# A nanobody against ComFB, swap by swap

The starting design was a 114-residue nanobody modelled against the competence protein ComFB from Actinomycetes, or possibly one domain of it. All structures and binding effects described here were inferred by computation, and none was observed in an experiment.

Target sequence: MESADYLKRIDSLENEVASLKDVLLTLVGCVQYSADKPYDAYLCRMFLSNTERVNLTLILGGITTRLKGEKHSAKPKAPLADNASLMAAYDDEPMSVPEAIDLLSQVVGSANAAGVLTAFNQQYQNGLEFG

Starting nanobody: QVQLVESGGGLVQVGGSLRLSCVVSGSISSLYDIGWYRQAPGKRREMVADINNIGDTAYAGSVKGRFTISRDNAKKTSYLQMNNVKPEDTGVYYCRLFRSNGYWGQGTQVTVSS

A model of the two together, with the target as the first chain:
């Protein structure tokens, strides 16, 4: 009896969360083409946790440094170094655009990879050309 | 605790069709990005298709025009419709969530016979 009450409570909460996320997707539709903060606008529709968002931003930073042919000023340390994709973004070798897209596709999916990289470059004025 | 379970695999004749399903269960919202990968014997696991939470899709060149990825958020399910299958499509098909560490299903075998 008490377990059945908890199951009904959980179902109700999950429905409320789903409704809130539907409202958030509507709001994303209103802001998704922000010229001022295109990366932040892109992130709004991805619904990443704080940790996921930090990791993605660090990956994009490492990728951007390598796309520019520059050297990293700092590299991730533990516990961040446990993320294989993040460590791959901070290799020392220069990176091509196809390699950057391949790495990002593993992290966010191929449907998001080019868009998120473009949005990041635009917001932080990195001056890269992606076609 | 998130689990992905693939189903719908089996034997299909060259030129035939098959639909795979991936059901996501556990403490996760319908706002996830999902992908399908496959692994042929002796080969690396390769991307087949993915779909993000607003319905944008991407396909490997080898399957574009033949396979269609879709999702039903109410059922927490992704589908991979495989049409005009070729012997090269034989392998174990996995679904995956795109989160920092990734979540993978157990896989479902697809075998294309001539």
């Amino acid at each position: 009896m008490e377990s059945a009450d908890y199951l009904k409570r959980i179902d109700s909460l999950e429905n409320e969360v789903a409704s809130l996320k539907d409202v958030l997707l509507t709001l994303v539709g209103c802001v998704q083409y922000s010229a001022d903060k295109p990366y932040d606008a892109y992130l709004c529709r991805m619904f990443l946790s704080n940790t996921e968002r930090v990791n993605l931003t660090l990956i994009l930073g490492g990728i951007t440094t390598r796309l520019k042919g520059e050297k990293h000023s700092a590299k991730p340390k533990a516990p961040l170094a446990d993320n294989a994709s993040l460590m791959a973004a901070y290799d020392d070798e220069p990176m091509s655009v196809p390699e950057a897209i391949d790495l990002l596709s593993q992290v966010v999916g191929s449907a998001n990879a080019a868009g998120v990289l473009t949005a990041f470059n635009q917001q932080y004025q990195n001056g890269l050309e992606f076609g | 605790q998130v689990q992905l379970v693939e189903s719908g695999g089996g034997l299909v004749q060259v030129g035939g069709s098959l639909r795979l399903s991936c059901v996501v269960s556990g403490s996760i919202s319908s706002l996830y990005d999902i992908g399908w990968y496959r692994q042929a014997p002796g080969k690396r696991r390769e991307m087949v298709a993915d779909i993000n939470n607003i319905g944008d899709t991407a396909y490997a060149g080898s399957v574009k025009g033949r396979f269609t990825i879709s999702r039903d958020n109410a059922k927490k399910t992704s589908y991979l419709q495989m049409n005009n299958v070729k012997p090269e499509d034989t392998g174990v098909y996995y679904c995956r969530l795109f989160r920092s560490n990734g979540y993978w299903g157990q896989g479902t075998q697809v075998t294309v016979s001539s």

Residues are numbered sequentially along each chain, without an antibody numbering scheme.

All three binding loops reached the target. In CDR1, L31 rested against the target's K21 and F47, and D33 hydrogen-bonded to its N112. In CDR2, D50, N52 and A58 met the target's G109 to N112, where a loop enters a helix, while N53 and I54 lay against its R45. In CDR3, R96 hydrogen-bonded to the backbone of target Q106, F98 covered target V108 and G109, and R99 and S100 engaged target E52.

Each mutant was compared with the parent, meaning the best design up to that point. Swaps always refer to nanobody residues.

## D50->S

The D50->S mutant was predicted to bind worse than the starting design. In CDR2, D50 had sat against the target's G109 and S110, hydrogen-bonding to S110 and to the backbone of S110 and A111. A carboxylate suits the exposed backbone NH groups at the start of a helix, and short, neutral serine probably could not replace it. The mutant had no reliable pose to inspect.

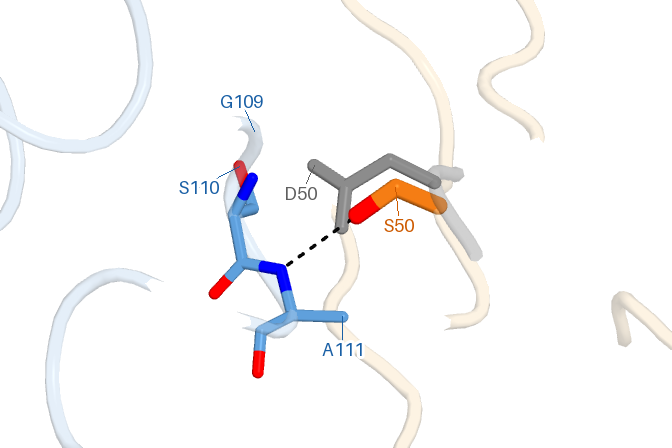
D50->S beside target G109, S110 and A111, with the old side chain in gray, the new one in orange and target residues in blue. Only one of the repeated predictions is pictured each time, with dashes for its possible hydrogen bonds; the text goes by what most predictions agree on, which may be fewer bonds.

## D50->N and F98->T

Combining D50->N with F98->T underperformed in silico. Asparagine kept the size of D50 but removed its charge, while threonine took away the ring that had covered target V108 and G109. The complex could not be modelled with confidence, and either swap could have been responsible.

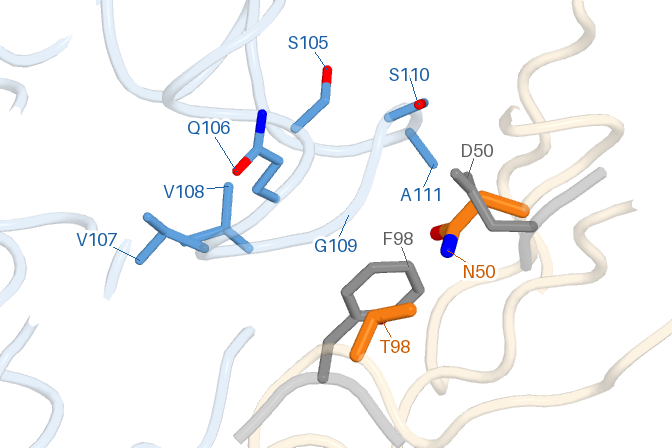
D50->N and F98->T with the target stretch from S105 to A111.

## D33->S

With D33->S in CDR1, the nanobody was predicted to bind better, and this mutant became the parent. Serine hydrogen-bonded to target N112 just as aspartate had, so the contacts alone did not explain the gain. One possibility is that a small neutral group is cheaper to bury than a carboxylate, which gives up favorable interactions with water.

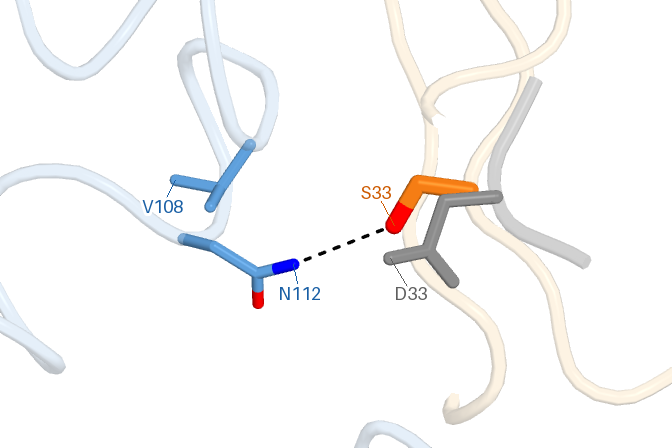
D33->S near target V108 and N112.

## S100->I

S100->I underperformed its parent in silico. This CDR3 serine had leaned on target E52 and hydrogen-bonded to it through its own backbone. Isoleucine touched target E52 and N55, but the hydrogen bond was gone. A side chain can disturb a backbone bond indirectly, and the branched isoleucine may have shifted the loop.

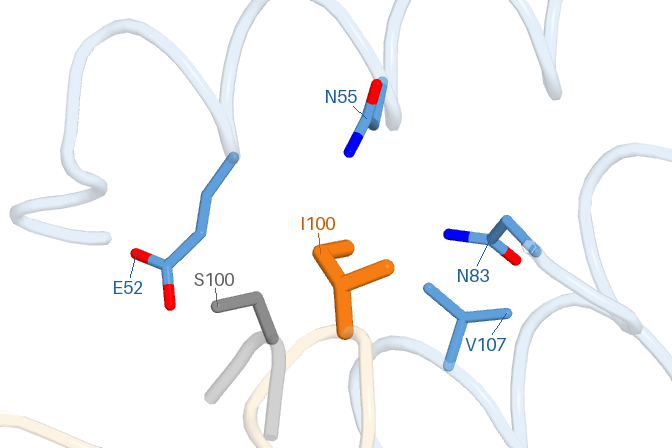
S100->I with target E52, N55, N83 and V107.

## L31->M and D56->E

The mutant carrying L31->M and D56->E was predicted to bind better and took over as parent. In CDR1, L31 had by now been touching target L25 and F47, whereas methionine touched only F47. In CDR2, D56 had merely grazed target A111, but glutamate, one carbon longer, formed a salt bridge with target R45. That bridge was a plausible source of the gain, although the paired swaps could not be credited separately.

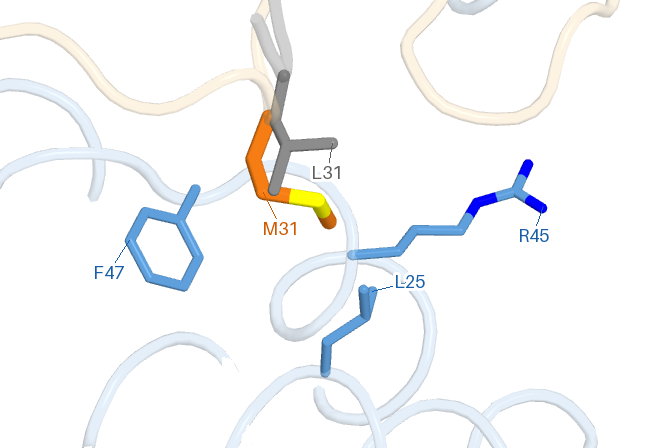
L31->M with target L25, R45 and F47.

## E56->L

Predicted binding became far worse with E56->L. The salt bridge to target R45 disappeared, and leucine only brushed target A111. Trading a charged partner for a hydrocarbon with little to rest on suggested that the glutamate had been contributing substantially.

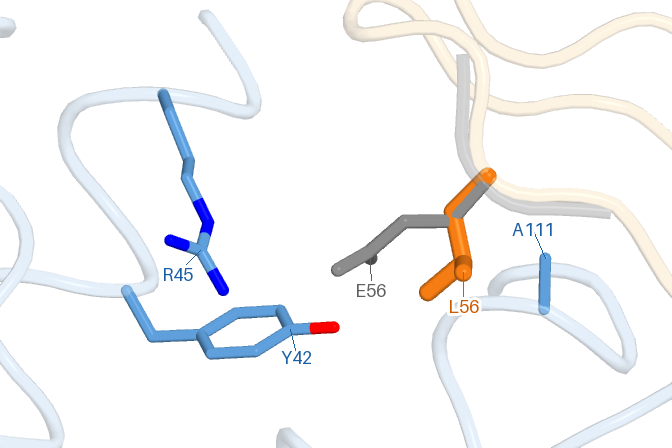
E56->L near target Y42, R45 and A111.

## N53->T

N53->T outperformed the parent in silico and was carried forward. Threonine preserved this CDR2 position's hydrogen bond to the backbone of target R45, and the nanobody's M31 gained contact with target K21. The more compact side chain may have let the neighboring loops settle closer to the target.

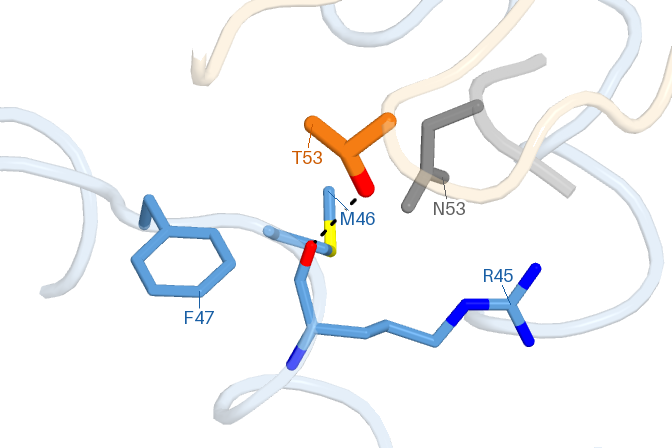
N53->T beside target R45, M46 and F47.

## S33->I

The S33->I mutant was predicted to bind worse. Isoleucine made a nonpolar contact with target V108 but had no way to keep serine's hydrogen bond to target N112. The added packing apparently did not make up for leaving that amide without its partner.

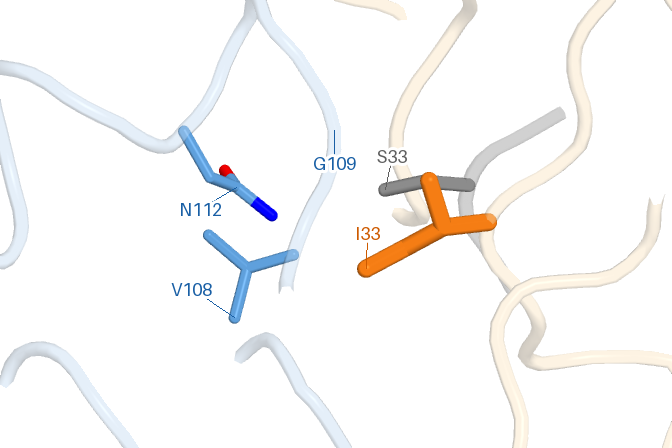
S33->I with target V108, G109 and N112.

## N52->H and S100->W

Together, N52->H and S100->W underperformed by a wide margin in silico. The nanobody's N52 had lain against target A111 and N112, hydrogen-bonding to the latter, while S100 had engaged target E52. Both swaps put rings in place of smaller polar groups, so crowding was possible at either site. With no dependable pose, their effects could not be untangled.

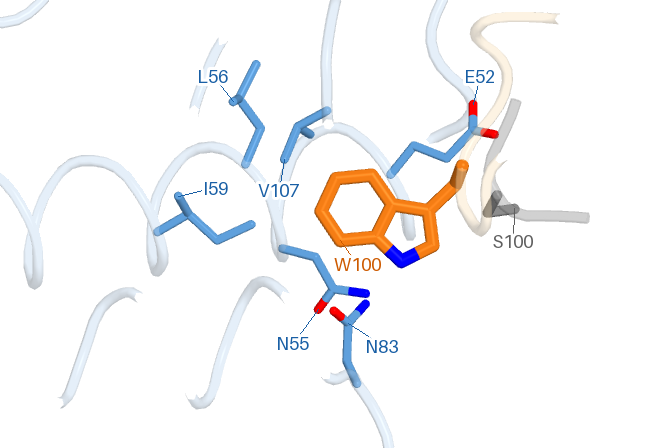
S100->W with target E52, N55, L56, I59, N83 and V107.

## F98->K

F98->K was predicted to bind far worse. In the parent, this CDR3 ring spread across target Q106, V108 and G109. Glycine has no side chain, so it leaves backbone exposed for a flat ring to lie on. Flexible, charged lysine was probably a poor match for that surface, though its placement remained uncertain.

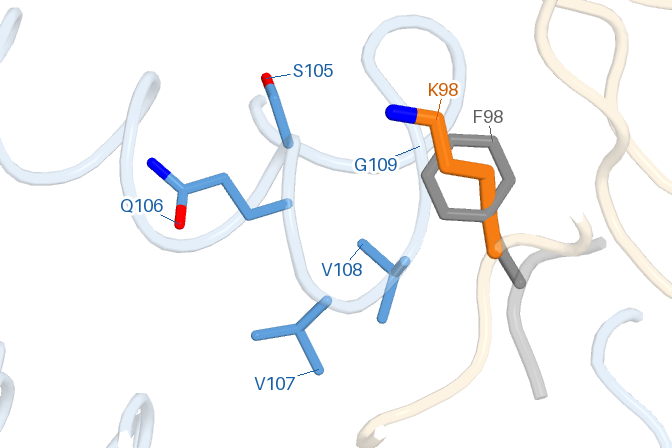
F98->K with the target stretch from S105 to G109.

## S29->N

Predicted binding was essentially unchanged by S29->N, and the parent was kept. This CDR1 serine had only skimmed target K21, and asparagine made no consistent contact. The position appeared to lie at the rim of the interface, where a modest polar swap mattered little.

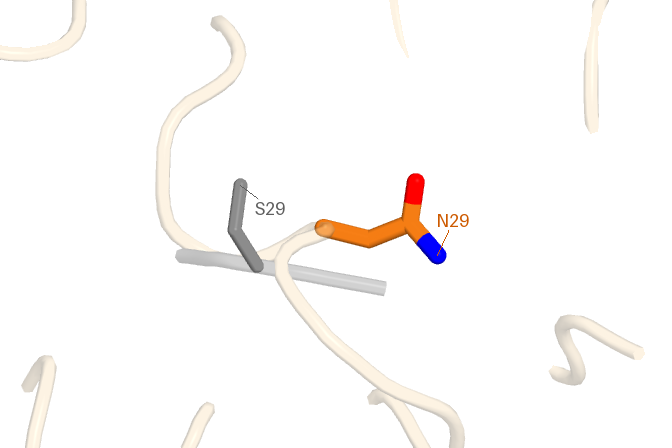
S29->N, with the old binder overlaid on the new pose and no target residue near enough to draw.

## F98->H

The F98->H mutant underperformed in silico. Histidine still lay on target V108 and G109 but no longer touched Q106, and the nanobody's D50 lost a hydrogen bond to target S110. A smaller, more polar ring seemed to cover the patch only partly, with effects reaching into CDR2.

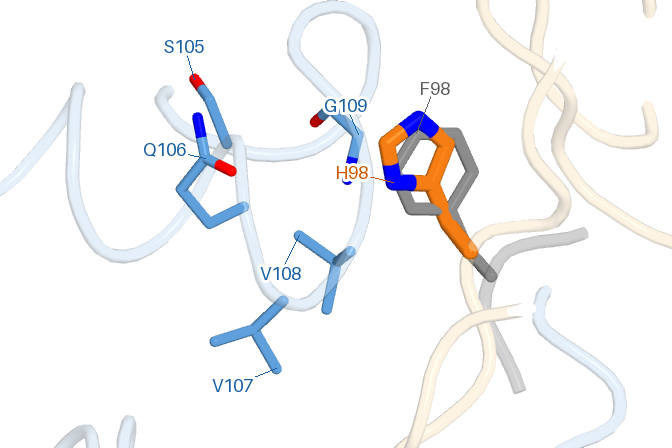
F98->H against target S105 to G109.

## A58->L and F98->L

Pairing A58->L with F98->L gave a mutant predicted to bind far worse. In CDR2, A58 had touched target S110 and A111, but leucine kept only S110. Leucine at 98 kept target G109 and lost Q106 and V108. Elsewhere on the nanobody, S33 lost its hydrogen bond to target N112, and S100 let go of target E52. Such scattered losses suggested that the binder had shifted, although neither swap could be blamed alone.

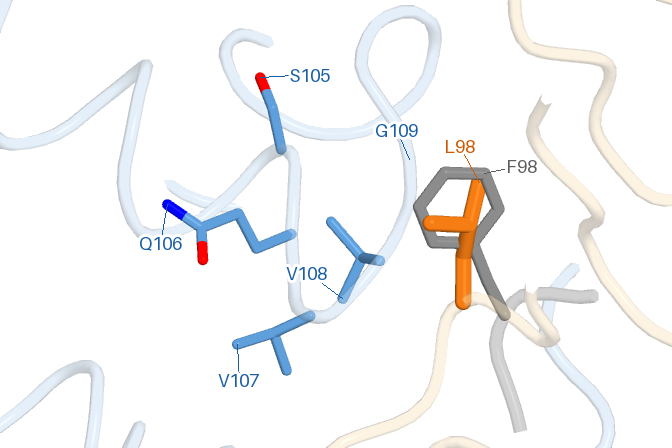
F98->L with target residues S105 to G109.

## S33->R

S33->R substantially underperformed the parent in silico. Arginine gave up the hydrogen bond to target N112 and formed a salt bridge with target E52, against which the nanobody's S100 no longer rested. The long side chain may have intruded on a site that CDR3 already served. A new salt bridge has to be weighed against whatever it displaces.

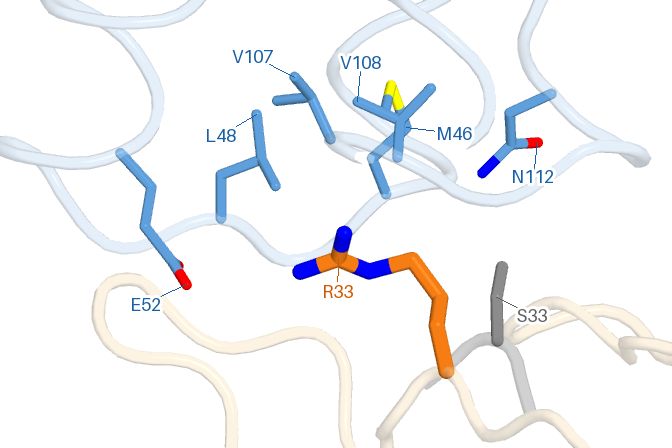
S33->R with target M46, L48, E52, V107, V108 and N112.

## T53->R

The nanobody was predicted to bind far worse after T53->R. Arginine lay against target F47 and abandoned the hydrogen bond to the backbone of target R45. In CDR1, I28 gained contact with target K21, and Y32 hydrogen-bonded to the backbone of target F47. However, the nanobody's N52 stopped packing against target N112, I54 left target R45, and R99 lost its salt bridge to target E52. The bulky residue seemed to rearrange the interface at the expense of more valuable contacts.

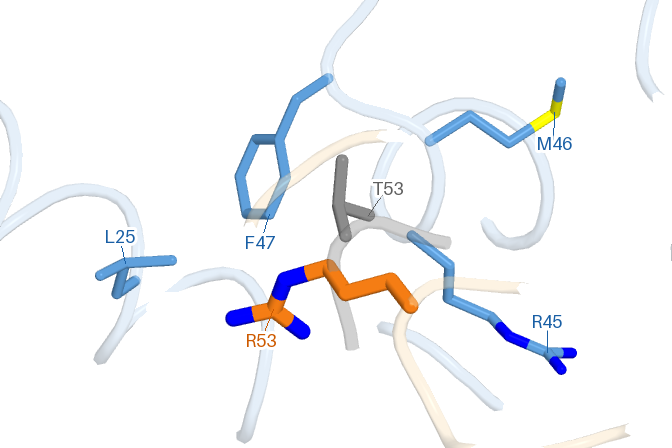
T53->R near target L25, R45, M46 and F47.

## E56->R

Reversing a charge with E56->R made predicted binding far worse. The salt bridge gave way to a positive group close to the target's positive R45, and the nanobody's M31 lost contact with target K21. Repulsion was a likely contributor. Together with the leucine mutant, this pointed to a preference for negative charge here.

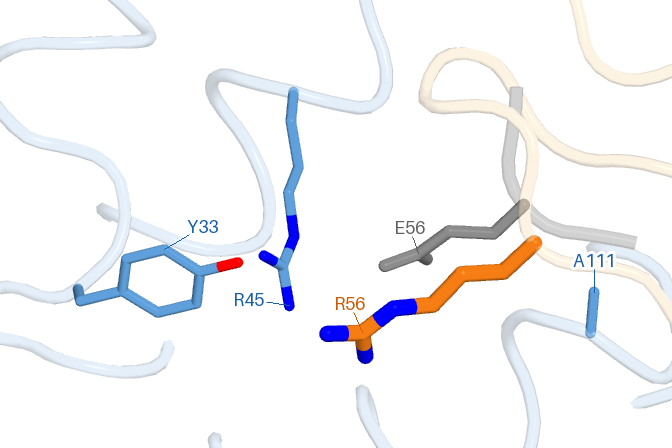
E56->R with target Y33, R45 and A111.

## D50->S in the current parent

In this background, D50->S was predicted to bind far worse. The parent's aspartate still hydrogen-bonded to target S110 and the backbone of S110 and A111, and the serine mutant again yielded no trustworthy pose. The gains made elsewhere apparently could not replace this anchor.

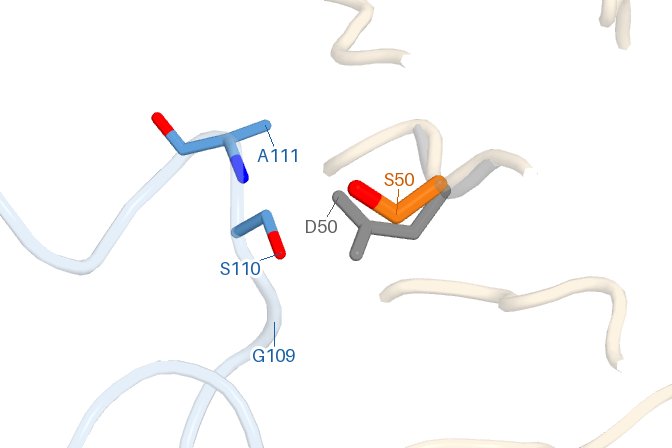
D50->S near target G109, S110 and A111, with the mutant overlaid on the earlier design's pose.

## R99->G

R99->G underperformed in silico. This CDR3 arginine had formed a salt bridge with target E52 and a hydrogen bond to the backbone of target F47. Glycine replaced these with a backbone-to-backbone hydrogen bond to target V107, and the nanobody's S100 stopped packing against target E52. The lost charge pairing, perhaps with added loop flexibility, seemed to outweigh the new bond.

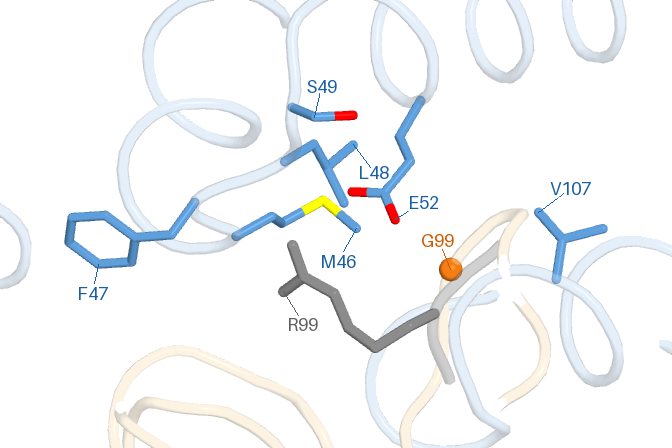
R99->G with target M46 to S49, E52 and V107.

## The best design

The best design was the parent established by N53->T, which also carried D33->S, L31->M and D56->E. It was predicted to bind far better than the start, and its interface was modelled with confidence.

Final nanobody: QVQLVESGGGLVQVGGSLRLSCVVSGSISSMYSIGWYRQAPGKRREMVADINTIGETAYAGSVKGRFTISRDNAKKTSYLQMNNVKPEDTGVYYCRLFRSNGYWGQGTQVTVSS

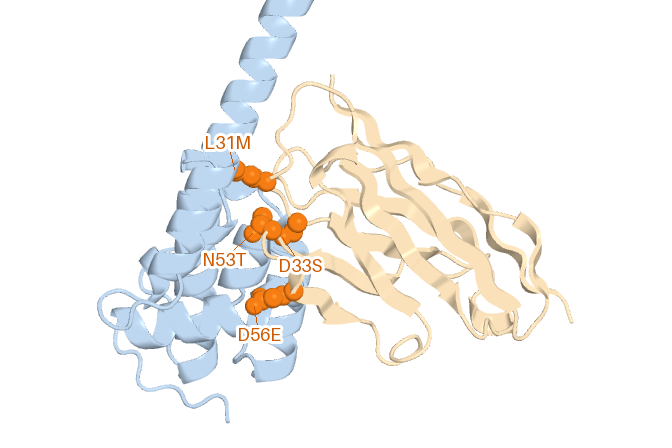
The whole final complex, with the target in pale blue, the binder in pale orange and side chains that differ from the start as orange spheres.

## What ComFB wants from a binder

The predictions favored a binder anchored by aspartate at 50, facing the helix start at target S110 and A111, and by phenylalanine at 98, spread over target Q106, V108 and G109. They also favored complementary charges, with glutamate at 56 opposite target R45 and arginine at 99 opposite target E52.

Small, neutral, polar side chains did best at the other key positions: serine at 33 for target N112, threonine at 53 for the backbone of target R45, and serine at 100 beside target E52. The nanobody's M31, N52 and A58 also sat in the final interface, but were only tested in paired swaps. Position 29 tolerated a polar replacement.

The modelled outcomes argued against removing the carboxylate at 50 or 56, replacing the phenyl ring at 98, stripping the arginine from 99, or adding bulk at 33, 53 or 100. Mutants that gained new contacts while giving up established hydrogen bonds or salt bridges were repeatedly predicted to bind worse.